# Side-chain changes in a minibinder against a Hymenobacter STAS domain

The target is a STAS domain-containing protein from Hymenobacter, or possibly one domain of it. Its site is mostly helical, combining leucines and valines with polar and positively charged side chains. The binder is a helical miniprotein of 93 residues.

Target sequence: MSATLNSVGTSRPAISALTPIDLDTVDAIQAIRTLAQQPEHARSNFLVDCSQLKCLRSLGVSYVVSQLLLLHQSGSGVWLCNVSPVLKRCLKLLRLDSLFRSV

Starting binder: SEFKEFIKKYSKSIDKLIELYEKNVEETEKELEKAKSEEDKYIYKVVIGLSKYFVKGLKKMKKAGENEEEYLEIDPKDFPIFKSLVKVLEKKQ

The predicted pose of the binder on its target:
């Protein structure tokens, strides 16, 4: 039972299956297009490392939040790591913290 | 048409989201007036701005779903963002 029981196919979400996204080098649309080249066999979850993001400083939290929402809409999970206190508070106050998972 | 089907299916959720973020703007504006640190002021300004953006976009989508003449104002780029917002309402209280 623990395991979700060995369902046919993929039985557990593994951190090693996360697709890293660097928002300073690609945007969410590019990441989604890359995922779309992996049809039904390669369902990925995105990992966004929020440390040291230059786009967070230059384009602001609003840009980053919009990118995260675009990734979430793609149907994949969105995992965040190294979320700064500022970004974390923004997500919570916007009621968006439930859409993303923290590592 | 996919857009219109989404609006019809989720019309009630869209109304709740508009209400949620309108209240968020009001409450956060009060917090901004009381804020003492620059970090808090920055956070509250971001939250207000995005909440207003969500309200404006959700109202546009709702109006376009009720009035065919307004659908030309909906940018397909904005649609995915607001589809994600529907999931906010699935959060437990």
């Amino acid at each position: 039972m623990s395991a979700t029981l060995n369902s046919v196919g993929t039985s557990r979400p593994a951190i090693s299956a996360l697709t890293p996204i660097d928002l300073d080098t690609v945007d969410a649309i590019q990441a989604i297009r890359t995922l779309a080249q992996q049809p039904e066999h390669a369902r990925s979850n995105f990992l966004v490392d929020c440390s040291q993001l230059k786009c967070l400083r230059s384009l602001g939290v609003s840009y980053v939040v919009s990118q995260l929402l675009l990734l979430h809409q793609s149907g994949s999970g969105v995992w965040l790591c190294n979320v700064s206190p500022v970004l974390k508070r923004c997500l919570k106050l916007l009621r968006l913290d439930s859409l993303f998972r923290s590592v | 048409s996919e857009f219109k089907e989404f609006i019809k299916k989720y019309s009630k959720s869209i109304d709740k989201l508009i209400e949620l973020y309108e209240k968020n703007v009001e409450e956060t504006e009060k917090e901004l007036e009381k804020a003492k640190s620059e970090e808090d002021k920055y956070i509250y300004k971001v939250v207000i701005g995005l909440s207003k953006y969500f309200v404006k976009g959700l109202k546009k989508m709702k109006k376009a779903g009720e009035n065919e003449e307004e659908y030309l104002e909906i940018d397909p780029k904005d649609f995915p963002i607001f589809k994600s917002l529907v999931k906010v309402l699935e959060k437990k209280q």

All structures and binding effects described here are computed rather than measured. Each trial alters the reference, the best design so far. Changed residues always belong to the binder, and the partners they touch belong to the target.

## Trial 1

Ser11Ala, Tyr42Phe, Leu50Ala and Lys87Glu modify the starting design. Ser11 lies outside the interface. In helix 2, Tyr42 meets target Val61 and Val86, and Leu50 meets Ser62, Val65 and Leu94; in helix 4, Lys87 rests against His72.

The variant is a poorer predicted binder. Phe42 keeps only Val86, Ala50 keeps only Leu94, and Glu87 leaves His72. Thinner packing may be responsible, but no change is isolated.

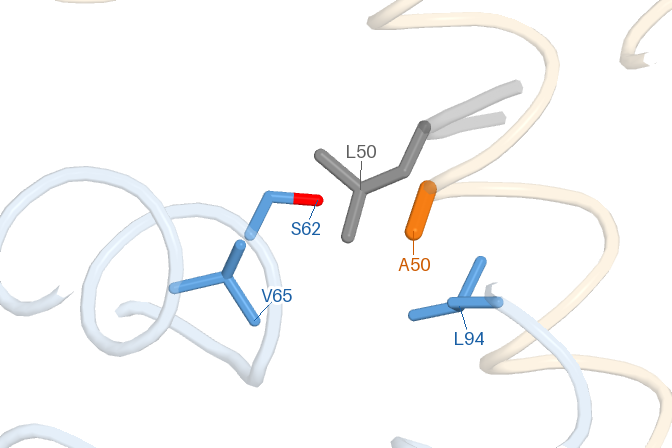
Leu50Ala beside target Ser62, Val65 and Leu94, with the old side chain gray, the new one orange and target residues blue. Only one of the repeated predictions is pictured each time, with dashes for its possible hydrogen bonds; the discussion ignores those that don't recur across predictions.

## Trial 2

Ile43Val shortens a side chain touching target Val86, Arg89 and Cys90, while Phe82Leu alters one with no lasting contact.

Predicted binding is about the same, and the reference stays. Val43 loses Val86 but holds the other partners, suggesting that a smaller branched hydrophobe suffices.

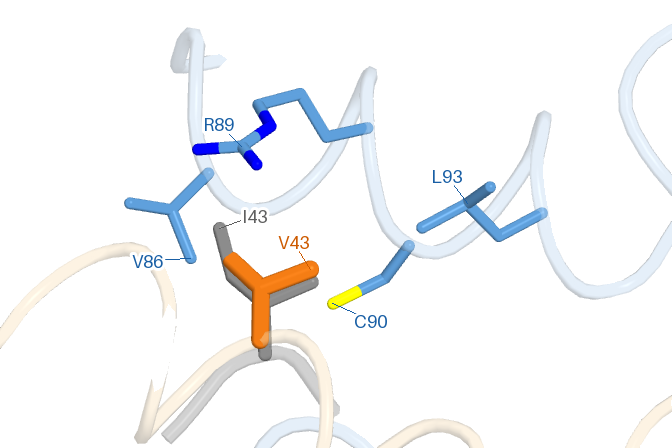
Ile43Val near target Val86, Arg89 and Cys90.

## Trial 3

This trial combines Tyr42Leu, Val47Trp, Ser84Val and Val88Phe. Tyr42 touches target Val61 and Val86, Val47 touches Leu93 and Leu94, and Val88 touches Leu99. Ser84 hydrogen-bonds to His72 and the backbone of Leu69 and Gln73.

The result is a far poorer predicted binder, with no reliable placement on the target. The new rings may crowd the interface, and valine lacks serine's hydroxyl.

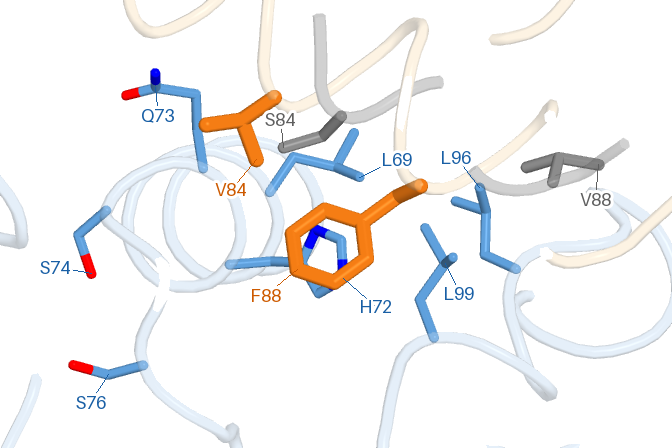
Val88Phe and Ser84Val, overlaid on the earlier pose, near target Leu69, His72, Gln73 and Leu99.

## Trial 4

The changes are Ser13Ile, Tyr42Phe, Val46Gly and Pro80Leu. Ser13 is outside the interface, Tyr42 meets target Val61 and Val86, Val46 meets Val61 and Cys90, and Pro80 meets Leu70 and Gln73.

This better predicted binder becomes the reference, carrying all four changes forward. Phe42 adds target Leu56, Gly46 only grazes the surface, and Leu80 keeps proline's partners. Since Phe42 did not reach Leu56 in trial 1, trimming position 46 may help the ring settle.

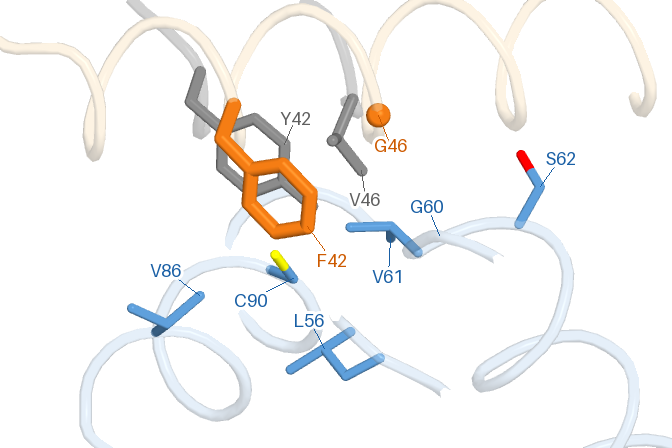
Tyr42Phe and Val46Gly near target Leu56, Val61, Val86 and Cys90.

## Trial 5

Leu20Met alters a helix 1 contact with target Arg95, and Leu85Phe enlarges a residue that just brushes Leu69 and Leu96.

The pair gives a poorer predicted binder. Met20 retains Arg95 and Phe85 engages both leucines, but binder Ile81 loses target Ser66. The ring may displace helix 4.

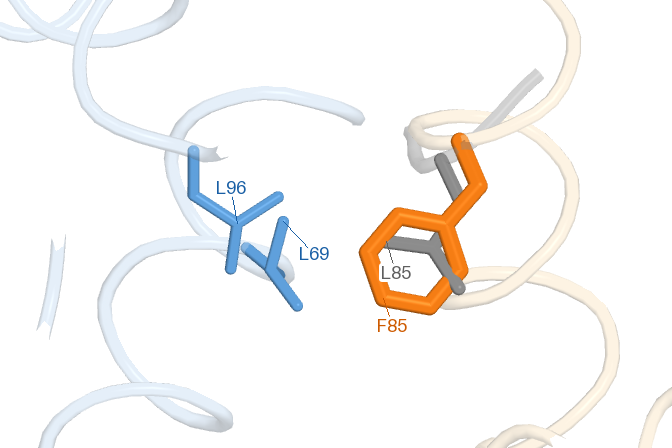
Leu85Phe beside target Leu69 and Leu96.

## Trial 6

Asp40Val and Tyr44Phe replace residues bonded to target Arg89, through a salt bridge and a hydrogen bond respectively. Leu85Lys and Val88Ile alter side chains near Leu96 and Leu99.

A far poorer predicted binder emerges, in a different position. Val40 and Phe44 cannot make those bonds, and Ile88 moves to target Ser98. Losing the arginine anchor and placing a charged Lys85 beside leucines are both plausible causes.

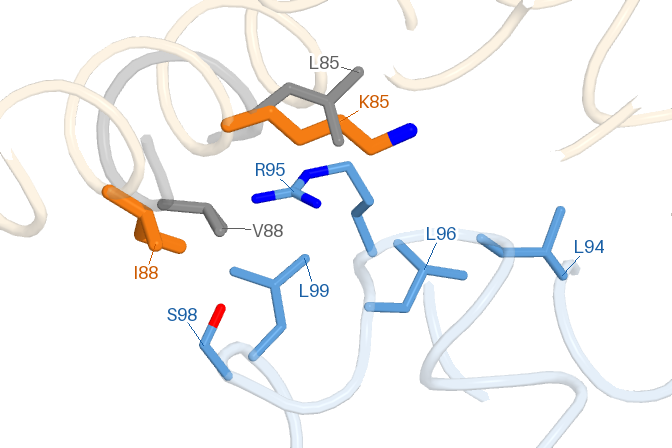
Val88Ile and Leu85Lys near target Leu96, Ser98 and Leu99, with the old binder overlaid on the new pose.

## Trial 7

Tyr21Asn and Asn24Tyr exchange helix 1 residues that hydrogen-bond to the target backbone at Leu94 and Leu93. They accompany Lys83Thr, at a Gln73 contact, and Leu85Trp, near Leu69 and Leu96.

The design is a much poorer predicted binder. Both backbone bonds disappear, and although Trp85 reaches target Leu69, Leu94 and Leu96, binder Ser84 releases Leu69. Added bulk apparently cannot replace well-placed hydrogen bonds.

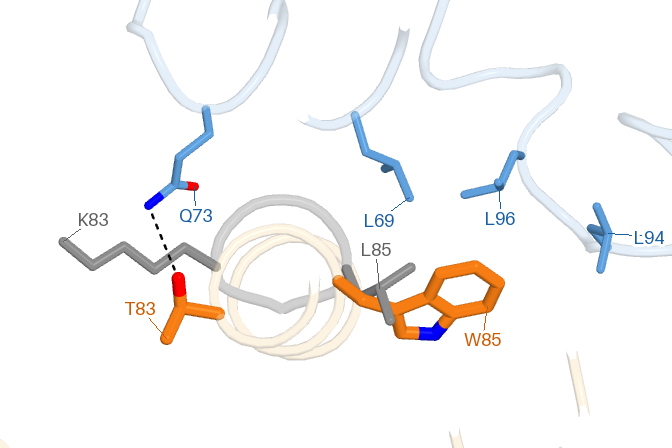
Leu85Trp and Lys83Thr near target Leu69, Gln73, Leu94 and Leu96.

## Trial 8

Ile43Val, facing target Val86, Arg89 and Cys90, is paired with Lys87Glu, whose lysine touches His72 and bonds to Gln73.

The variant is neither a better nor a poorer predicted binder, and is set aside. Val43 keeps its partners and Glu87 hydrogen-bonds to His72, so either charge seems acceptable at position 87.

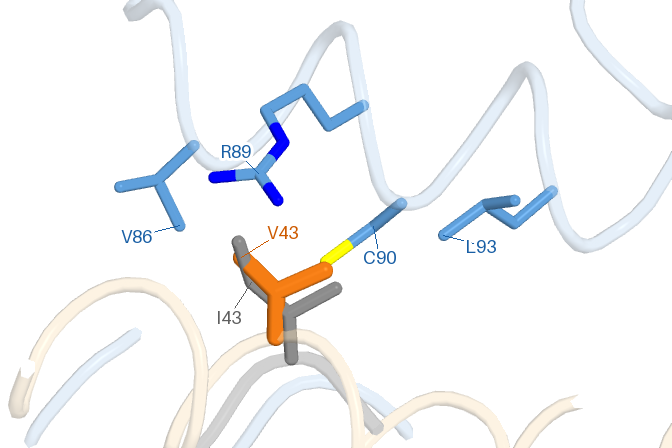
Ile43Val facing target Val86, Arg89, Cys90 and Leu93.

## Trial 9

Tyr21Leu, Ile81Trp, Lys83Leu and Lys92Glu enter together. Tyr21 bonds to target Leu94, Ile81 lies against Ser66, Leu69 and Leu70, Lys83 touches Gln73, and Lys92 skims Arg95 and Ser98.

The outcome is a far poorer predicted binder. It repositions, breaking the salt bridge from binder Asp40 to target Arg89. Leu21 lacks the bonding hydroxyl, and Trp81, perhaps too large, retains only Leu69.

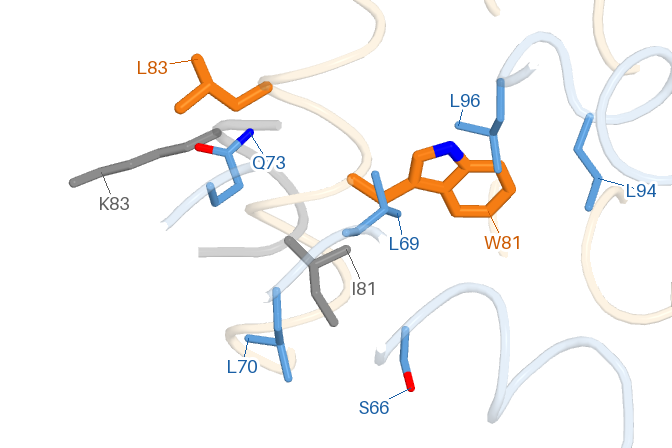
Ile81Trp and Lys83Leu near target Ser66, Leu69, Leu70 and Gln73.

## Trial 10

Tyr21Phe, Asp40Asn and Ser84Pro alter residues bonded to target Leu94, Arg89 and the Leu69–Gln73 stretch, respectively. Phe42Tyr restores a hydroxyl beside Leu56, Val61 and Val86.

Again the variant is a far poorer predicted binder. Tyr42 bonds to the backbone of target Leu56, but the other three positions lose their bonds, which probably outweighs that gain. Proline may also distort helix 4.

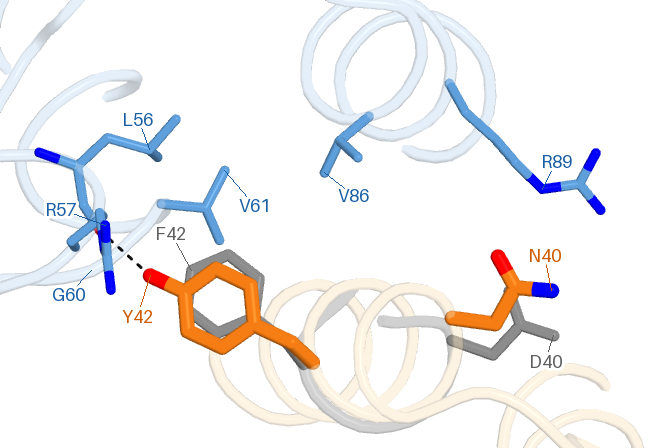
Phe42Tyr and Asp40Asn near target Leu56, Val61, Val86 and Arg89.

## Trial 11

Lys77Arg alters a contact with target Ile29, and Val88Thr one with Leu99.

Predicted binding is essentially unchanged, so the reference stands. Arg77 makes only glancing contact, while Thr88, shaped like valine, keeps Leu99. Position 88 appears not to need a strictly hydrophobic side chain.

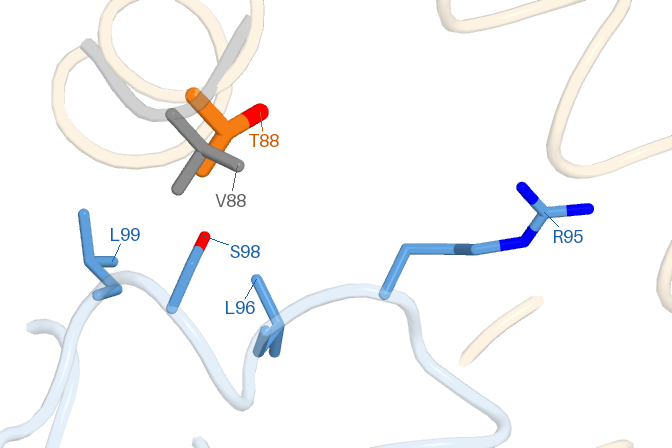
Val88Thr near target Leu96, Ser98 and Leu99.

## Trial 12

The changes are Leu20Gln, Asn24Leu, Glu39Trp and Tyr44Trp. Leu20 touches target Arg95 and Glu39 touches Val86, while Asn24 bonds to the Leu93 backbone and Tyr44 to Arg89.

Together they make a poorer predicted binder. Gln20 bonds to Arg95 and Trp39 reaches Leu56 and Arg57, but the bonds from positions 24 and 44 vanish, along with binder Asp40's salt bridge. The new contacts seem insufficient compensation.

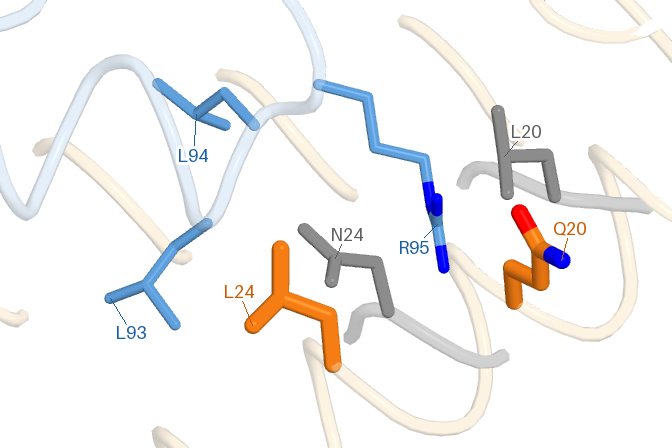
Asn24Leu and Leu20Gln beside target Leu93, Leu94 and Arg95.

## Trial 13

Tyr44Trp, at target Arg89 and Leu93, joins Leu80His, Lys83Leu and Ser84His, whose original residues line the Leu69–Gln73 stretch.

This is a much poorer predicted binder, and it sits differently. Trp44 touches Arg89 without bonding, His80 loses Leu70, and His84 moves to Ser98 and Leu99. Histidine may be too large for serine's place.

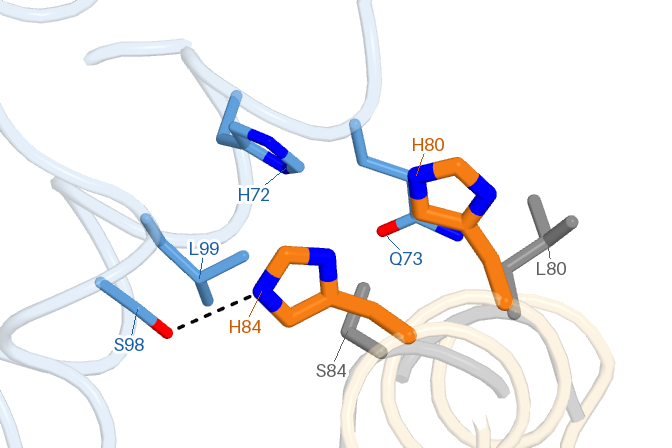
Ser84His and Leu80His near target His72, Gln73, Ser98 and Leu99, with the old binder overlaid on the new pose.

## Trial 14

Tyr21Glu and Asn24Asp put acids where the binder bonds to the target backbone at Leu94 and Leu93. Ile43Thr and Ile81Val shrink side chains lying against Cys90 and Leu69, among others.

The variant is a far poorer predicted binder, and its placement is uncertain. Carboxylates cannot donate hydrogen bonds to backbone carbonyls, a likely cost alongside reduced hydrophobic packing.

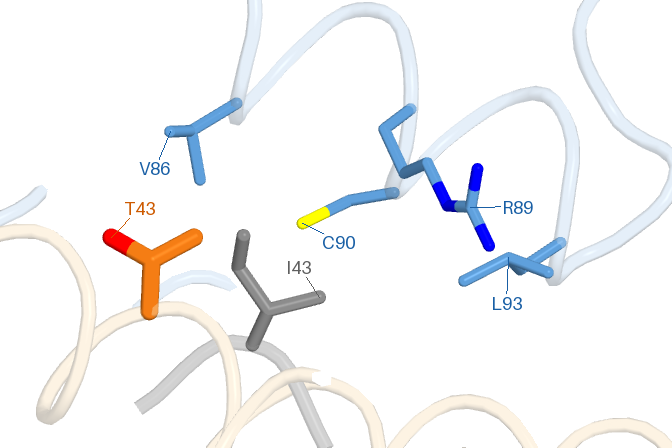
Ile43Thr near target Val86, Arg89 and Cys90.

## Trial 15

Phe54Leu, Leu80Gly, Ile81Leu and Lys83Arg all face one target helix. Phe54 touches Leu69, Leu80 touches Leu70 and Gln73, Ile81 touches Ser66, Leu69 and Leu70, and Lys83 touches Gln73.

A poorer predicted binder results. Leu54 and Arg83 lose contact, Gly80 nearly does, and Leu81 keeps only Leu69. This helix probably needs fuller hydrophobic cover.

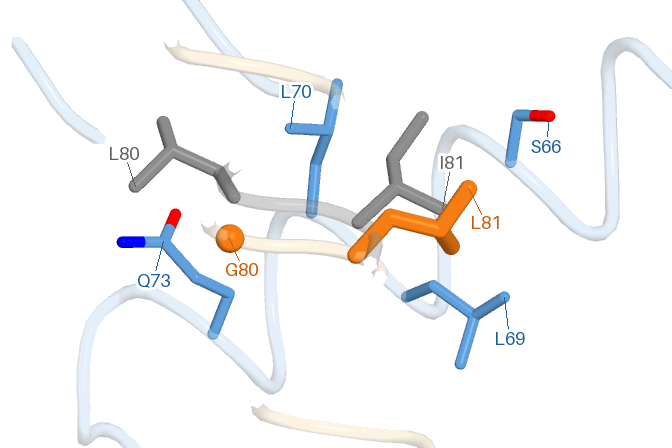
Ile81Leu and Leu80Gly near target Ser66, Leu69, Leu70 and Gln73.

## Trial 16

Tyr21Leu replaces the residue bonded to target Leu94. Leu80Ala and Lys83Glu alter contacts with Gln73, and Leu85His a faint one with Leu69 and Leu96.

The combination is a far poorer predicted binder. His85 takes over bonding to the Leu94 backbone, but Ala80 loses Leu70, Glu83 disengages and binder Asp40's salt bridge breaks. These scattered losses suggest a disturbed fit overall.

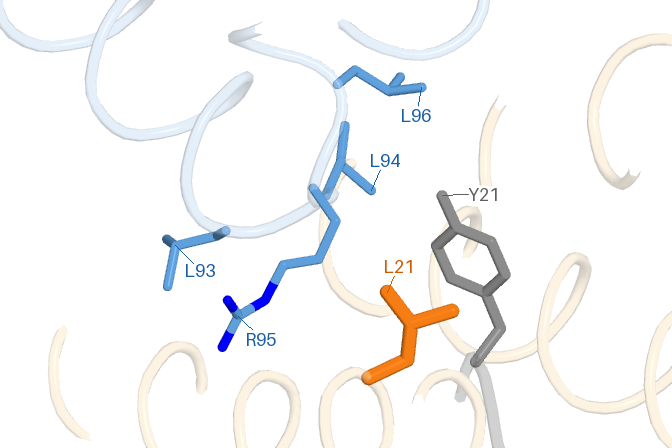
Tyr21Leu beside target Leu93, Leu94, Arg95 and Leu96.

## Trial 17

Leu50Ala trims a side chain touching target Ser62, Val65 and Leu94, and Val88Gly removes one touching Leu99.

The variant is a better predicted binder, and both changes are kept. Ala50 retains Ser62 and Leu94, and Gly88 makes little contact, while binder Val47 gains target Cys90 and Phe54 gains Val65 and Leu96. Less bulk may let the helices sit closer. Leu50Ala also appeared in the poorer design of trial 1, so any benefit seems to depend on context.

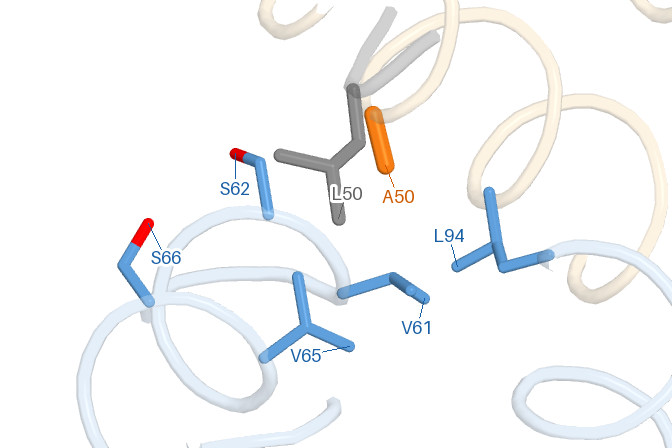
Leu50Ala near target Val61, Ser62, Val65 and Leu94.

## The resulting design and the target's preferences

The best design overall comes from trial 17 and carries Ser13Ile, Tyr42Phe, Val46Gly, Leu50Ala, Pro80Leu and Val88Gly. It is a far better predicted binder than the start, with a confidently modelled interface.

Final binder: SEFKEFIKKYSKIIDKLIELYEKNVEETEKELEKAKSEEDKFIYKGVIGASKYFVKGLKKMKKAGENEEEYLEIDPKDFLIFKSLVKGLEKKQ

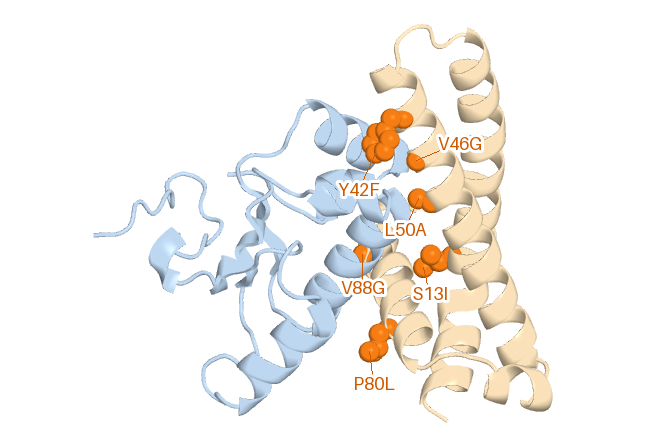
The final complex, with the target pale blue, the binder pale orange and side chains differing from the start as orange spheres.

The predictions favor a hydrophobic interface held by specific polar bonds, although grouped changes leave individual contributions uncertain. Binder Tyr21 and Asn24 supply hydrogen bonds to the target backbone at Leu94 and Leu93, Asp40 and Tyr44 hold target Arg89, and a small Ser84 bonds to target Leu69 and His72. Every variant replacing one of these is a poorer predicted binder.

For packing, the predictions favor Phe42 against target Leu56, Val61 and Val86, isoleucine or valine at binder position 43, Val47 against target Leu93 and Leu94, and Phe54, Leu80 and Ile81 around target Leu69 and Leu70. Small residues at binder positions 46, 50 and 88 suit this arrangement, while position 87 tolerates either charge. The changes to avoid are large rings at binder positions 47, 81, 84, 85 and 88, a charge at 85, and any trade of the polar anchors for extra hydrophobic contact.